Scientist: What surface does this minibinder cover on bacterial methylthioribulose-1-phosphate dehydratase?
The target sequence is MENHGVVLGGTDMMDAYQRFETLEFCCRTIVNAGKLGKVKYLSDEQVASYVNHIPRNISHFMDVEYPSDERALRTEMVNIIRRSCDQGLMISTYGTVSVRWRNDDFLITPRDVARWDILPSDIVQIKNGMAEAGKTPSRSVALHQRIYQLNPHINSIICTQPVNLMAHAVSGTKFDVRTIPESWIFLQDVPSIPFGLIYNDVDNVAGMFHNNRVVMVENDSVFVTGDKLLNTFDYLEVAEFSANSLVMASAIGPLKPIGDKEIDDLRIAFNVG
The starting binder is SKINYFLMDLDDFSDEELKSLLKDDPEARKIAEEFAEKFGLEVIAASSRNNVIVAAFKKDGRAFGAVAVKE

Computed backbone of the complex, before any changes:
């Protein structure tokens, strides 16, 4: 931690602490995963694929315009990101938010900017598959683009690593939303996919969001999608609340999920597809 | 031989920052070096807390981290 005069300011100390918080998060996630079951290990093939992955370069465009609707979306994104940090849903420089703007163009969080400090000017405009010049978008930008291209009903995407959802993702324990009927109304079923597919099989993963609002990525993250940013954030909150409840309830015994008949009844009662 | 729950990008940290944050633990570093040899990585630093090992690695200009549970 660098000193900048007589006072070791809270900003310098907070920066050092926030950079380390990723490691503290990993430890907490493993402890919670132990409550659910045994921690699941990555295969040698998954590790090799990750460490040898060569990210695609993204082209940049220079003639960037910021009309009022685009600037309003940036402000809304920053508000949601800060609320996510306040609730522990995003930490450090991790966590990705994007919002569809026009057709398949969208706004997305940058790489390597702390989420607590993010400003509307840090948000990256993606137009025709290119990033606005001078900025680097989140590493998952290709998946975000493909989700928007294949799914006209989706207008926002959030990818985060909340502690209780990640406990399910690293333990191989099914995150079974059917044990909480009210949560199922918001989330629907939540499938899990293996580590690495969000980079290695973008088209198939993007297609899953045709019928799934939320997808767990084993040992990695959760992706949440919706018809607008606020609804997408609501789904994230319900998902982590549900995961927390399941972690806490696991000490009592097996939970009984609702069946297909009860799901069909909920679909009719709440006009859910 | 086991052992990762997360792999994460650490490109926003310098080697010096990672060494400072992780405070090399000789036992954890030995385990991290076995992992690193298997995948052609260089160990920057490794630390342990209870039975959890966190290590930072470098390969081809990239930095990344891994987390493991010690049995």
């Amino acid at each position: 931690m660098e000193n900048h005069g007589v006072v070791l300011g809270g900003t310098d100390m907070m920066d050092a602490y926030q950079r380390f918080e990723t490691l503290e998060f990993c430890c907490r996630t493993i402890v919670n995963a132990g409550k659910l079951g045994k921690v699941k290990y990555l295969s040698d093939e998954q590790v090799a694929s990750y460490v040898n992955h060569i990210p695609r370069n993204i082209s940049h465009f220079m003639d960037v315009e910021y009309p009022s609707d685009e600037r309003a979306l940036r402000t809304e994104m920053v508000n949601i990101i800060r609320r996510s940090c306040d609730q522990g849903l995003m930490i450090s420089t991790y966590g990705t938010v994007s919002v569809r703007w026009r057709n398949d163009d969208f706004l997305i969080t940058p790489r390597d900017v702390a989420r607590w400090d993010i400003l509307p000017s840090d948000i990256v405009q993606i137009k025709n598959g290119m990033a606005e010049a001078g900025k680097t978008p989140s590493r998952s930008v290709a998946l975000h683009q493909r989700i928007y291209q294949l799914n006209p009903h989706i207008n926002s995407i959030i990818c985060t690593q909340p502690v209780n959802l990640m406990a399910h993702a690293v333990s191989g324990t099914k995150f079974d939303v059917r044990t909480i009927p009210e949560s199922w109304i918001f989330l629907q079923d939540v499938p899990s996919i293996p580590f690495g597919l969000i980079y290695n099989d973008v088209d198939n993963v993007a297609g899953m969001f045709h019928n799934n609002r939320v997808v767990m990525v084993e040992n990695d993250s959760v992706f949440v999608t919706g018809d607008k940013l606020l609804n997408t954030f609501d789904y994230l909150e319900v998902a982590e609340f549900s995961a927390n409840s399941l972690v806490m309830a696991s000490a009592i015994g097996p939970l009984k999920p609702i069946g297909d008949k009860e799901i069909d009844d909920l679909r009719i009662a709440f006009n859910v597809g | 031989s086991k052992i990762n729950y997360f792999l994460m990008d650490l490109d926003d940290f310098s080697d010096e920052e990672l060494k400072s944050l992780l405070k090399d633990d000789p036992e954890a570093r030995k385990i991290a070096e076995e992992f690193a040899e298997k995948f052609g990585l260089e160990v920057i630093a490794a630390s342990s807390r209870n039975n959890v090992i966190v290590a930072a690695f470098k390969k081809d200009g990239r930095a990344f981290g891994a987390v493991a549970v010690k049995e």

Colleague: It covers a largely nonpolar stretch of helices and loops, including target C26, I30, V47 and Y50, with charged residues such as D112 and R139 along one edge. All structures and outcomes here are computed, not measured.

Scientist: How does a candidate with L7K and D12Q rank against the starting design?

Colleague: Below it in predicted binding. Binder L7, in the first strand, nestles against target L42, V47, Y50 and F195, whereas lysine only grazes its neighbours. Q12 trades a like-charge encounter with target D112 for a hydrogen bond to T93. Putting charge in a greasy site is the likelier problem, though neither change is isolated.

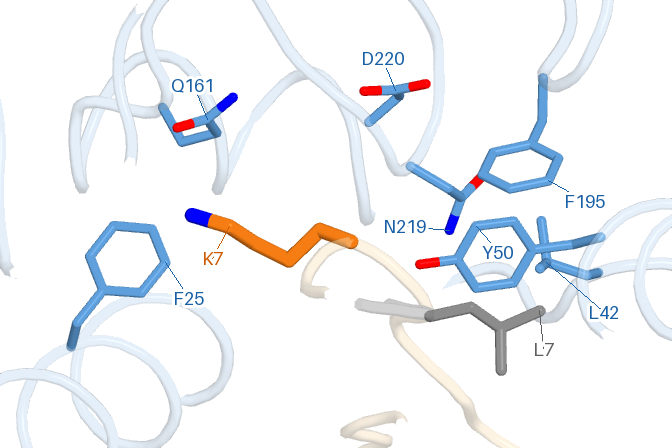
L7K near target L42, Y50 and F195, with the old side chain gray, the new one orange and target residues blue. Only one of the repeated predictions is pictured each time, with dashes for its possible hydrogen bonds; the text counts only contacts that most of the models share.

Scientist: Do L10F and D12S improve or worsen binding?

Colleague: They are predicted to improve it, and both enter the baseline. In the binder's loop, L10 only brushes target Y94, while the larger phenylalanine reaches F20 and T22. Serine removes a negative charge beside target D112 and hydrogen-bonds to R19. Either change could contribute.

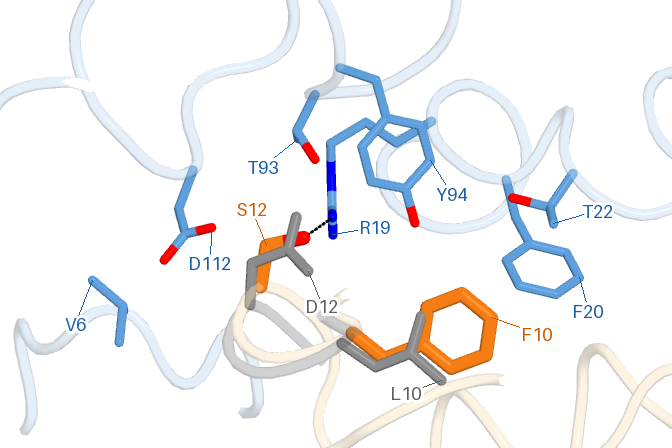
L10F and D12S among target R19, F20, T22 and D112.

Scientist: Is the F13Y candidate predicted to be the better binder?

Colleague: No, it is comparable, so the baseline stays. In the same loop, F13 lies against target A16, R19 and F20. Tyrosine instead hydrogen-bonds to target S92, while binder S12 loses its bonds to R19. The gain and losses may cancel.

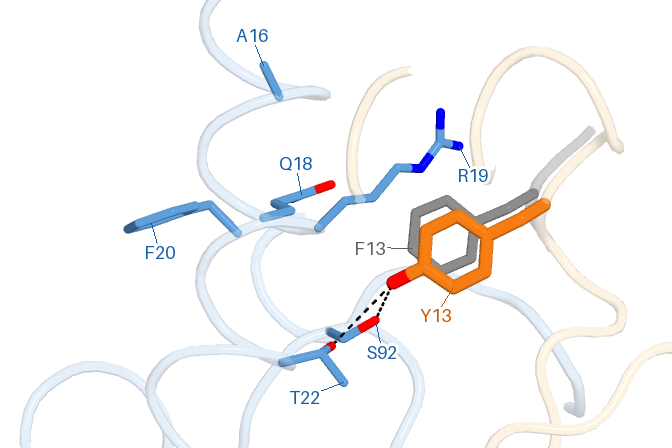
F13Y near target A16, R19, F20 and S92.

Scientist: Would D11K with R62K hurt binding?

Colleague: Yes, badly, by prediction. Binder loop residue D11 forms a salt bridge with target R139, and R62, in the fourth strand, hydrogen-bonds to the target's H53 backbone. Reversing the charge beside R139 could be costly, but the candidate has no reliable placement, so the new contacts are unknown.

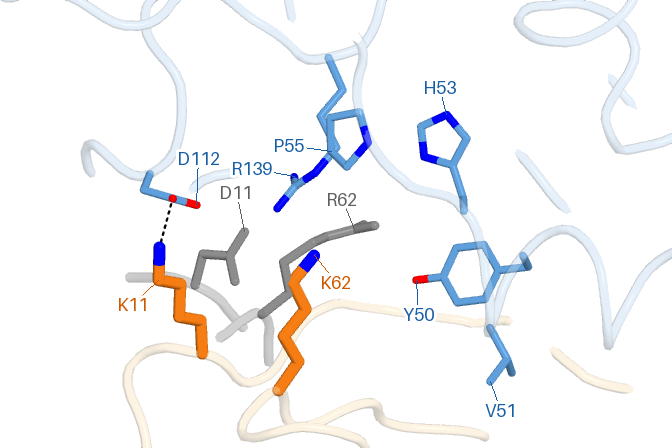
D11K and R62K with target H53, D112 and R139.

Scientist: Where does F39L with F64L rank?

Colleague: Far below the baseline in the predictions. Binder F39, in the second helix, covers target D44, V47 and A48, and F64, in the fourth strand, covers Y50 and V51. Leucines may be too small to replace these rings, although the uncertain pose leaves that an inference.

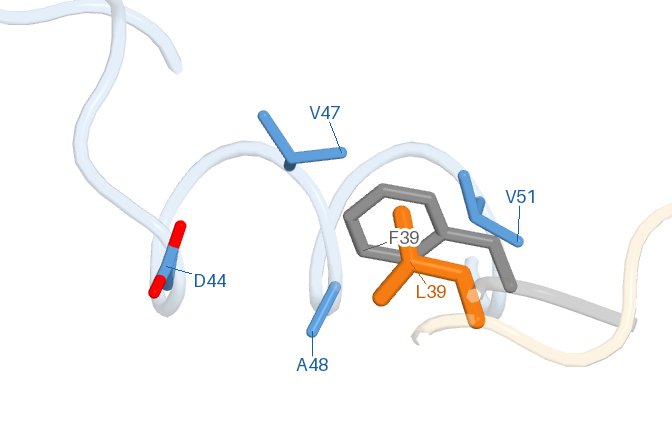
F39L beside target D44, V47, A48 and V51.

Scientist: Can you tell me whether D9A improves or worsens binding?

Colleague: It worsens it, as modelled. At the end of the binder's first strand, D9 hydrogen-bonds to target Y50 and Y94 and pairs with R139. Alanine keeps only a glancing contact with Y50, and binder S12 loses its bonds to target R19. The aspartate probably helps position the following loop.

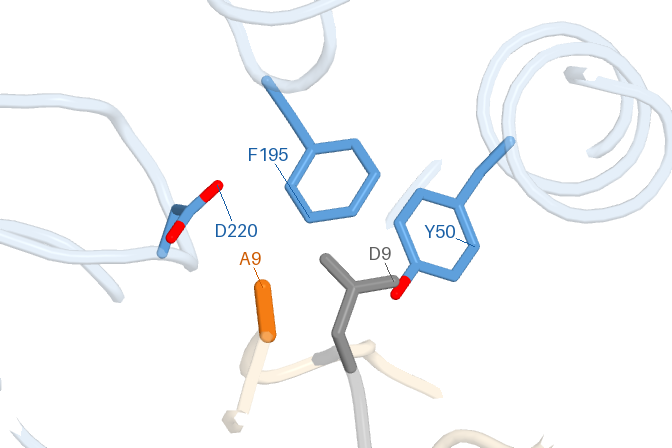
D9A near target Y50, F195 and D220, with the old binder laid onto the new pose.

Scientist: Is F39H with E71N predicted to bind better?

Colleague: No, worse. Histidine still meets target D44 and V47 but loses A48, and its polar ring may suit that patch less well. At the binder's tail, E71 hydrogen-bonds to target Y41, which asparagine scarcely reaches. Either loss could matter.

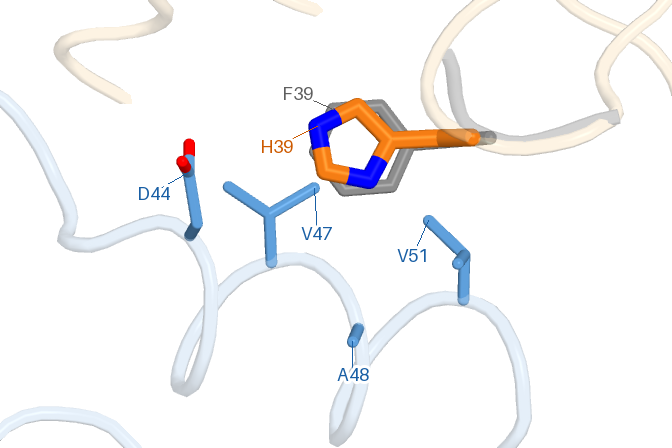
F39H beside target D44, V47 and A48.

Scientist: Would Y5V weaken the binder's hold?

Colleague: No, it is predicted to help, and it joins the baseline. Binder Y5, in the first strand, rests on target V39, K40 and Y41, hydrogen-bonding to Y41. Valine gives up that bond and K40 but adds I30 and V170, keeping the backbone bond to N219. A compact, strand-favoring side chain seems to fit this nonpolar recess better.

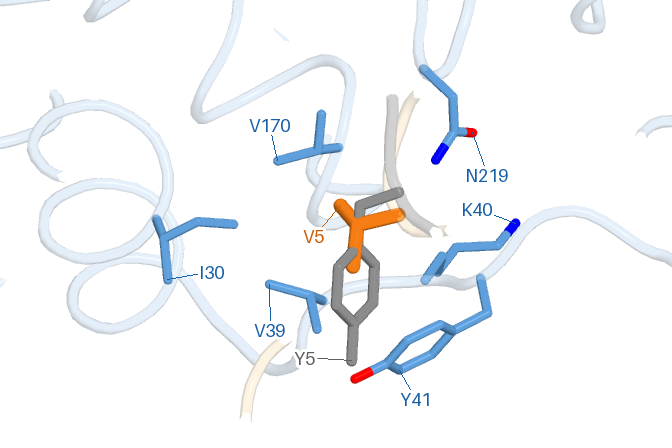
Y5V among target I30, V39, Y41 and V170.

Scientist: How should I3K with V69E be ranked?

Colleague: Above the baseline in predicted binding, so both are carried forward. Near the binder's N terminus, lysine lies against target Y41, which isoleucine hardly reached. In the fourth strand, V69 touches target I30 and V39, with a backbone bond to Y41; glutamate keeps I30 and both leans on and hydrogen-bonds to Y41. Long side chains may suit this rim by offering carbon for packing and a charged tip for water.

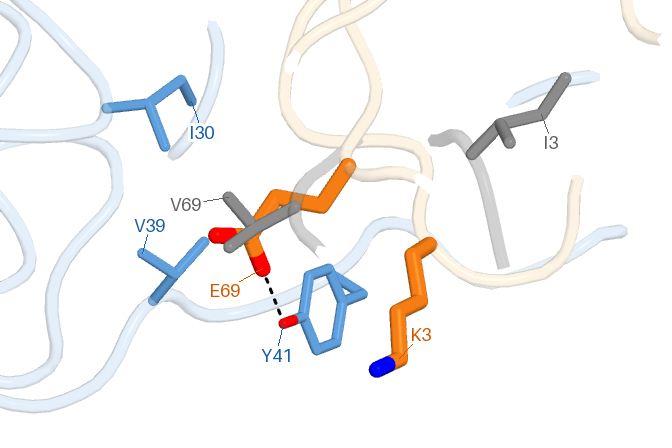
I3K and V69E around target I30, V39 and Y41.

Scientist: Do S12D and F13L together improve or worsen things?

Colleague: Neither; the prediction is neutral, and the baseline stays. The binder's loop now sits differently, with S12 against target D112, V113 and A114, and F13 against S92, T93 and W116. Aspartate finds a salt bridge with target R111, while leucine keeps only T93, perhaps an even exchange.

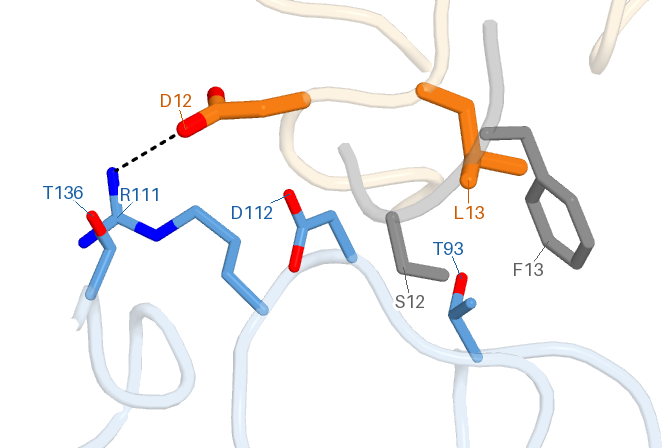
S12D and F13L near target T93, R111 and D112, with the old binder laid onto the new pose.

Scientist: Is S12D alone predicted to bind better?

Colleague: No, worse. This time the aspartate hydrogen-bonds to target T93 and the D112 backbone but sits near D112's negative charge, without the R111 bridge. Binder F6 also loses target T29, M166 and V170. An acid here seems tolerable when it finds a positive partner and costly otherwise.

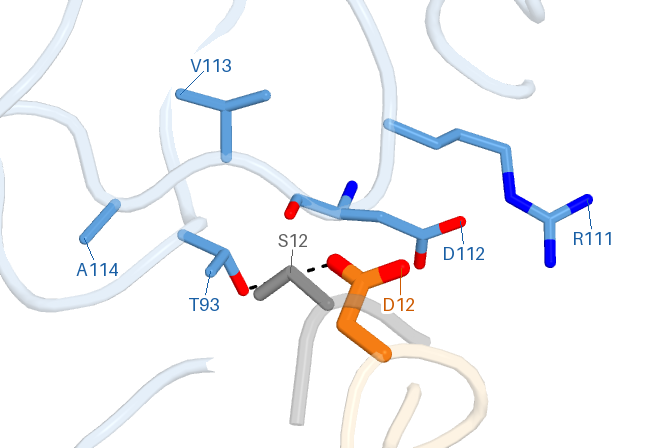
S12D among target T93, R111, D112 and V113.

Scientist: Would M8I with D11E hurt?

Colleague: Yes, it is predicted to. Binder M8, in the first strand, reaches target T22, C26 and T93, while the shorter, branched isoleucine rests on Y94 instead. E11 keeps the salt bridge to target R139 but leaves R111 and approaches the like charge of D112. Either change could be responsible.

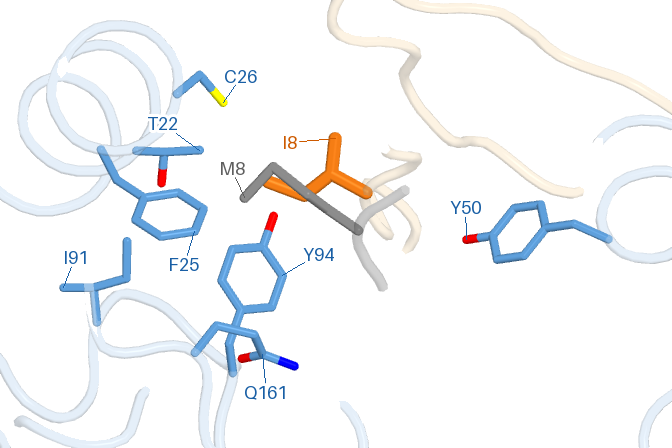
M8I near target T22, C26 and Y94.

Scientist: Where does D11E rank by itself?

Colleague: Level with the baseline in the predictions, so it is not kept. Like aspartate, glutamate touches target R111 and bridges to R139. That points to M8I, alone or in combination, as the previous candidate's problem.

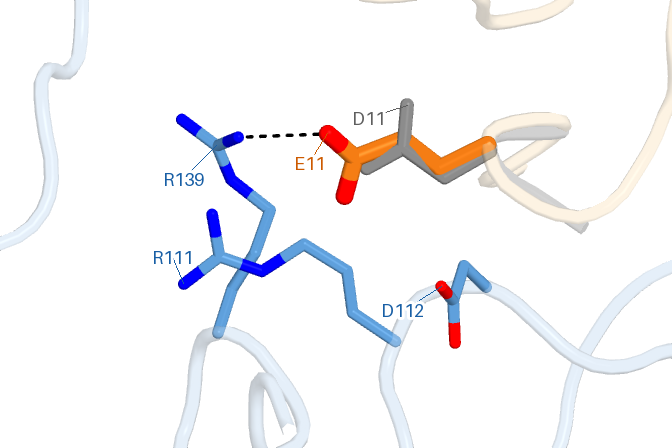
D11E with target R111, D112 and R139.

Scientist: Does D11E with S20K help or harm binding?

Colleague: Neither, as computed, and the baseline stands. E11 again preserves the contacts with target R111 and R139. Position 20, in the binder's first helix, has no lasting target contact as serine or lysine, which fits the neutral result.

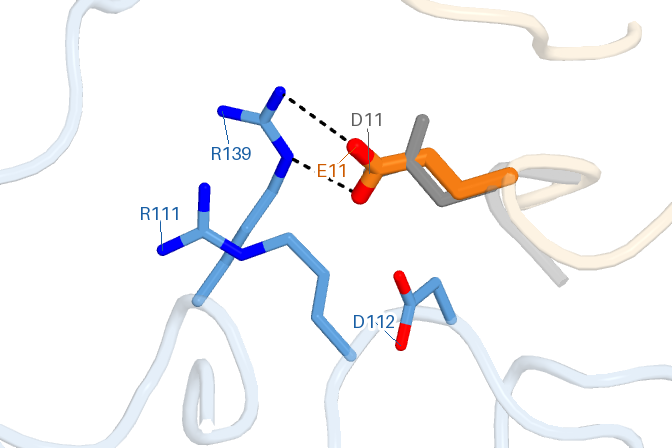
D11E beside target R111 and R139.

Scientist: Is F13L alone predicted to be better?

Colleague: No, comparable, and it is left out. Leucine loses target S92 but still touches T93 and W116, so an aromatic ring appears unnecessary here.

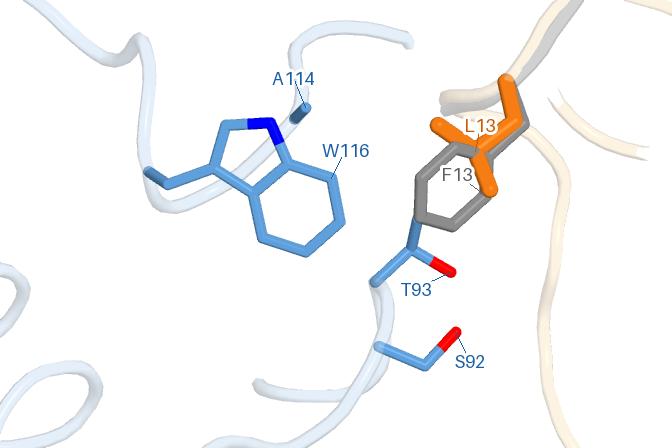
F13L among target S92, T93 and W116.

Scientist: Would K23Q with E69N hurt binding?

Colleague: Yes, the predicted drop is large. Binder loop position 23 stays clear of the target with either residue. The shorter N69 loses glutamate's packing and hydrogen bond at target Y41 and only skims I30 and V39, while binder F6 loses M166 and N219. E69N is the likelier cause, though it is not isolated.

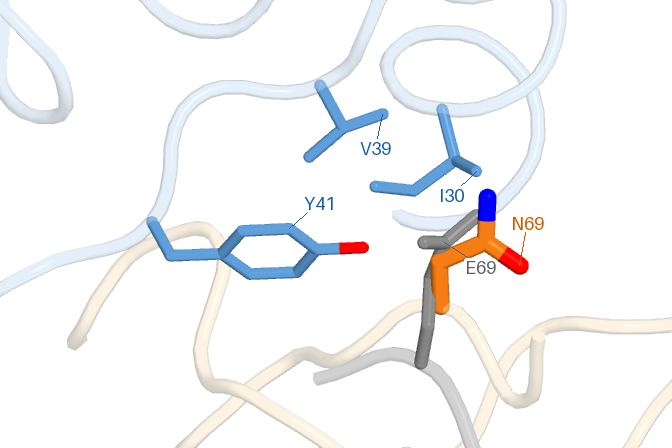
E69N near target I30, V39 and Y41.

Scientist: Which design comes out best overall?

Colleague: The one carrying I3K, Y5V, L10F, D12S and V69E. It is predicted to bind far better than the start, with a confidently modelled interface.
Its sequence is SKKNVFLMDFDSFSDEELKSLLKDDPEARKIAEEFAEKFGLEVIAASSRNNVIVAAFKKDGRAFGAVAEKE

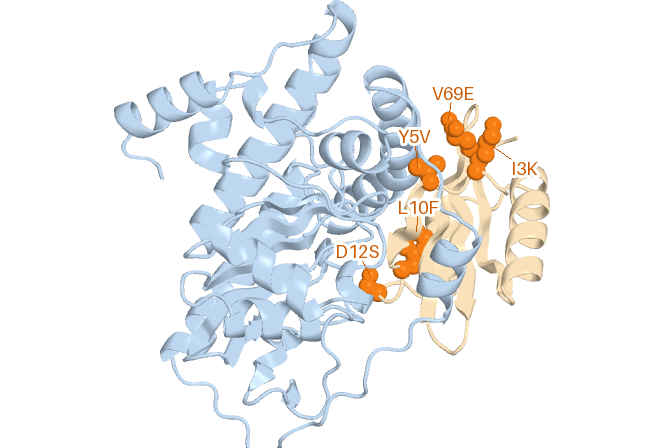
The final complex, with the target pale blue, the binder pale orange and the side chains that differ from the start as orange spheres.

Scientist: So what does this target want from a binder?

Colleague: The predictions favor a nonpolar first strand: compact V5 against target I30 and V170, F6 against C26 and M166, L7 against L42 and Y50, and flexible M8 reaching T22 and C26. They favor keeping binder F39 and F64 over the target's V47 to V51 stretch, and long side chains, K3 and E69, beside target Y41, though those positions changed only in pairs.

At the charged edge, they favor binder D9, either acid at 11 facing target R139, and a small neutral serine at 12. Binder F10, which ends up against target T93, arrived with that serine, while position 13 accepts phenylalanine, leucine or tyrosine. They argue against alanine at binder position 9 and an unpaired acid at 12. Less certainly, they argue against lysine at 7 or 11, branching at 8, smaller side chains at 39 and 64, and asparagine at 69.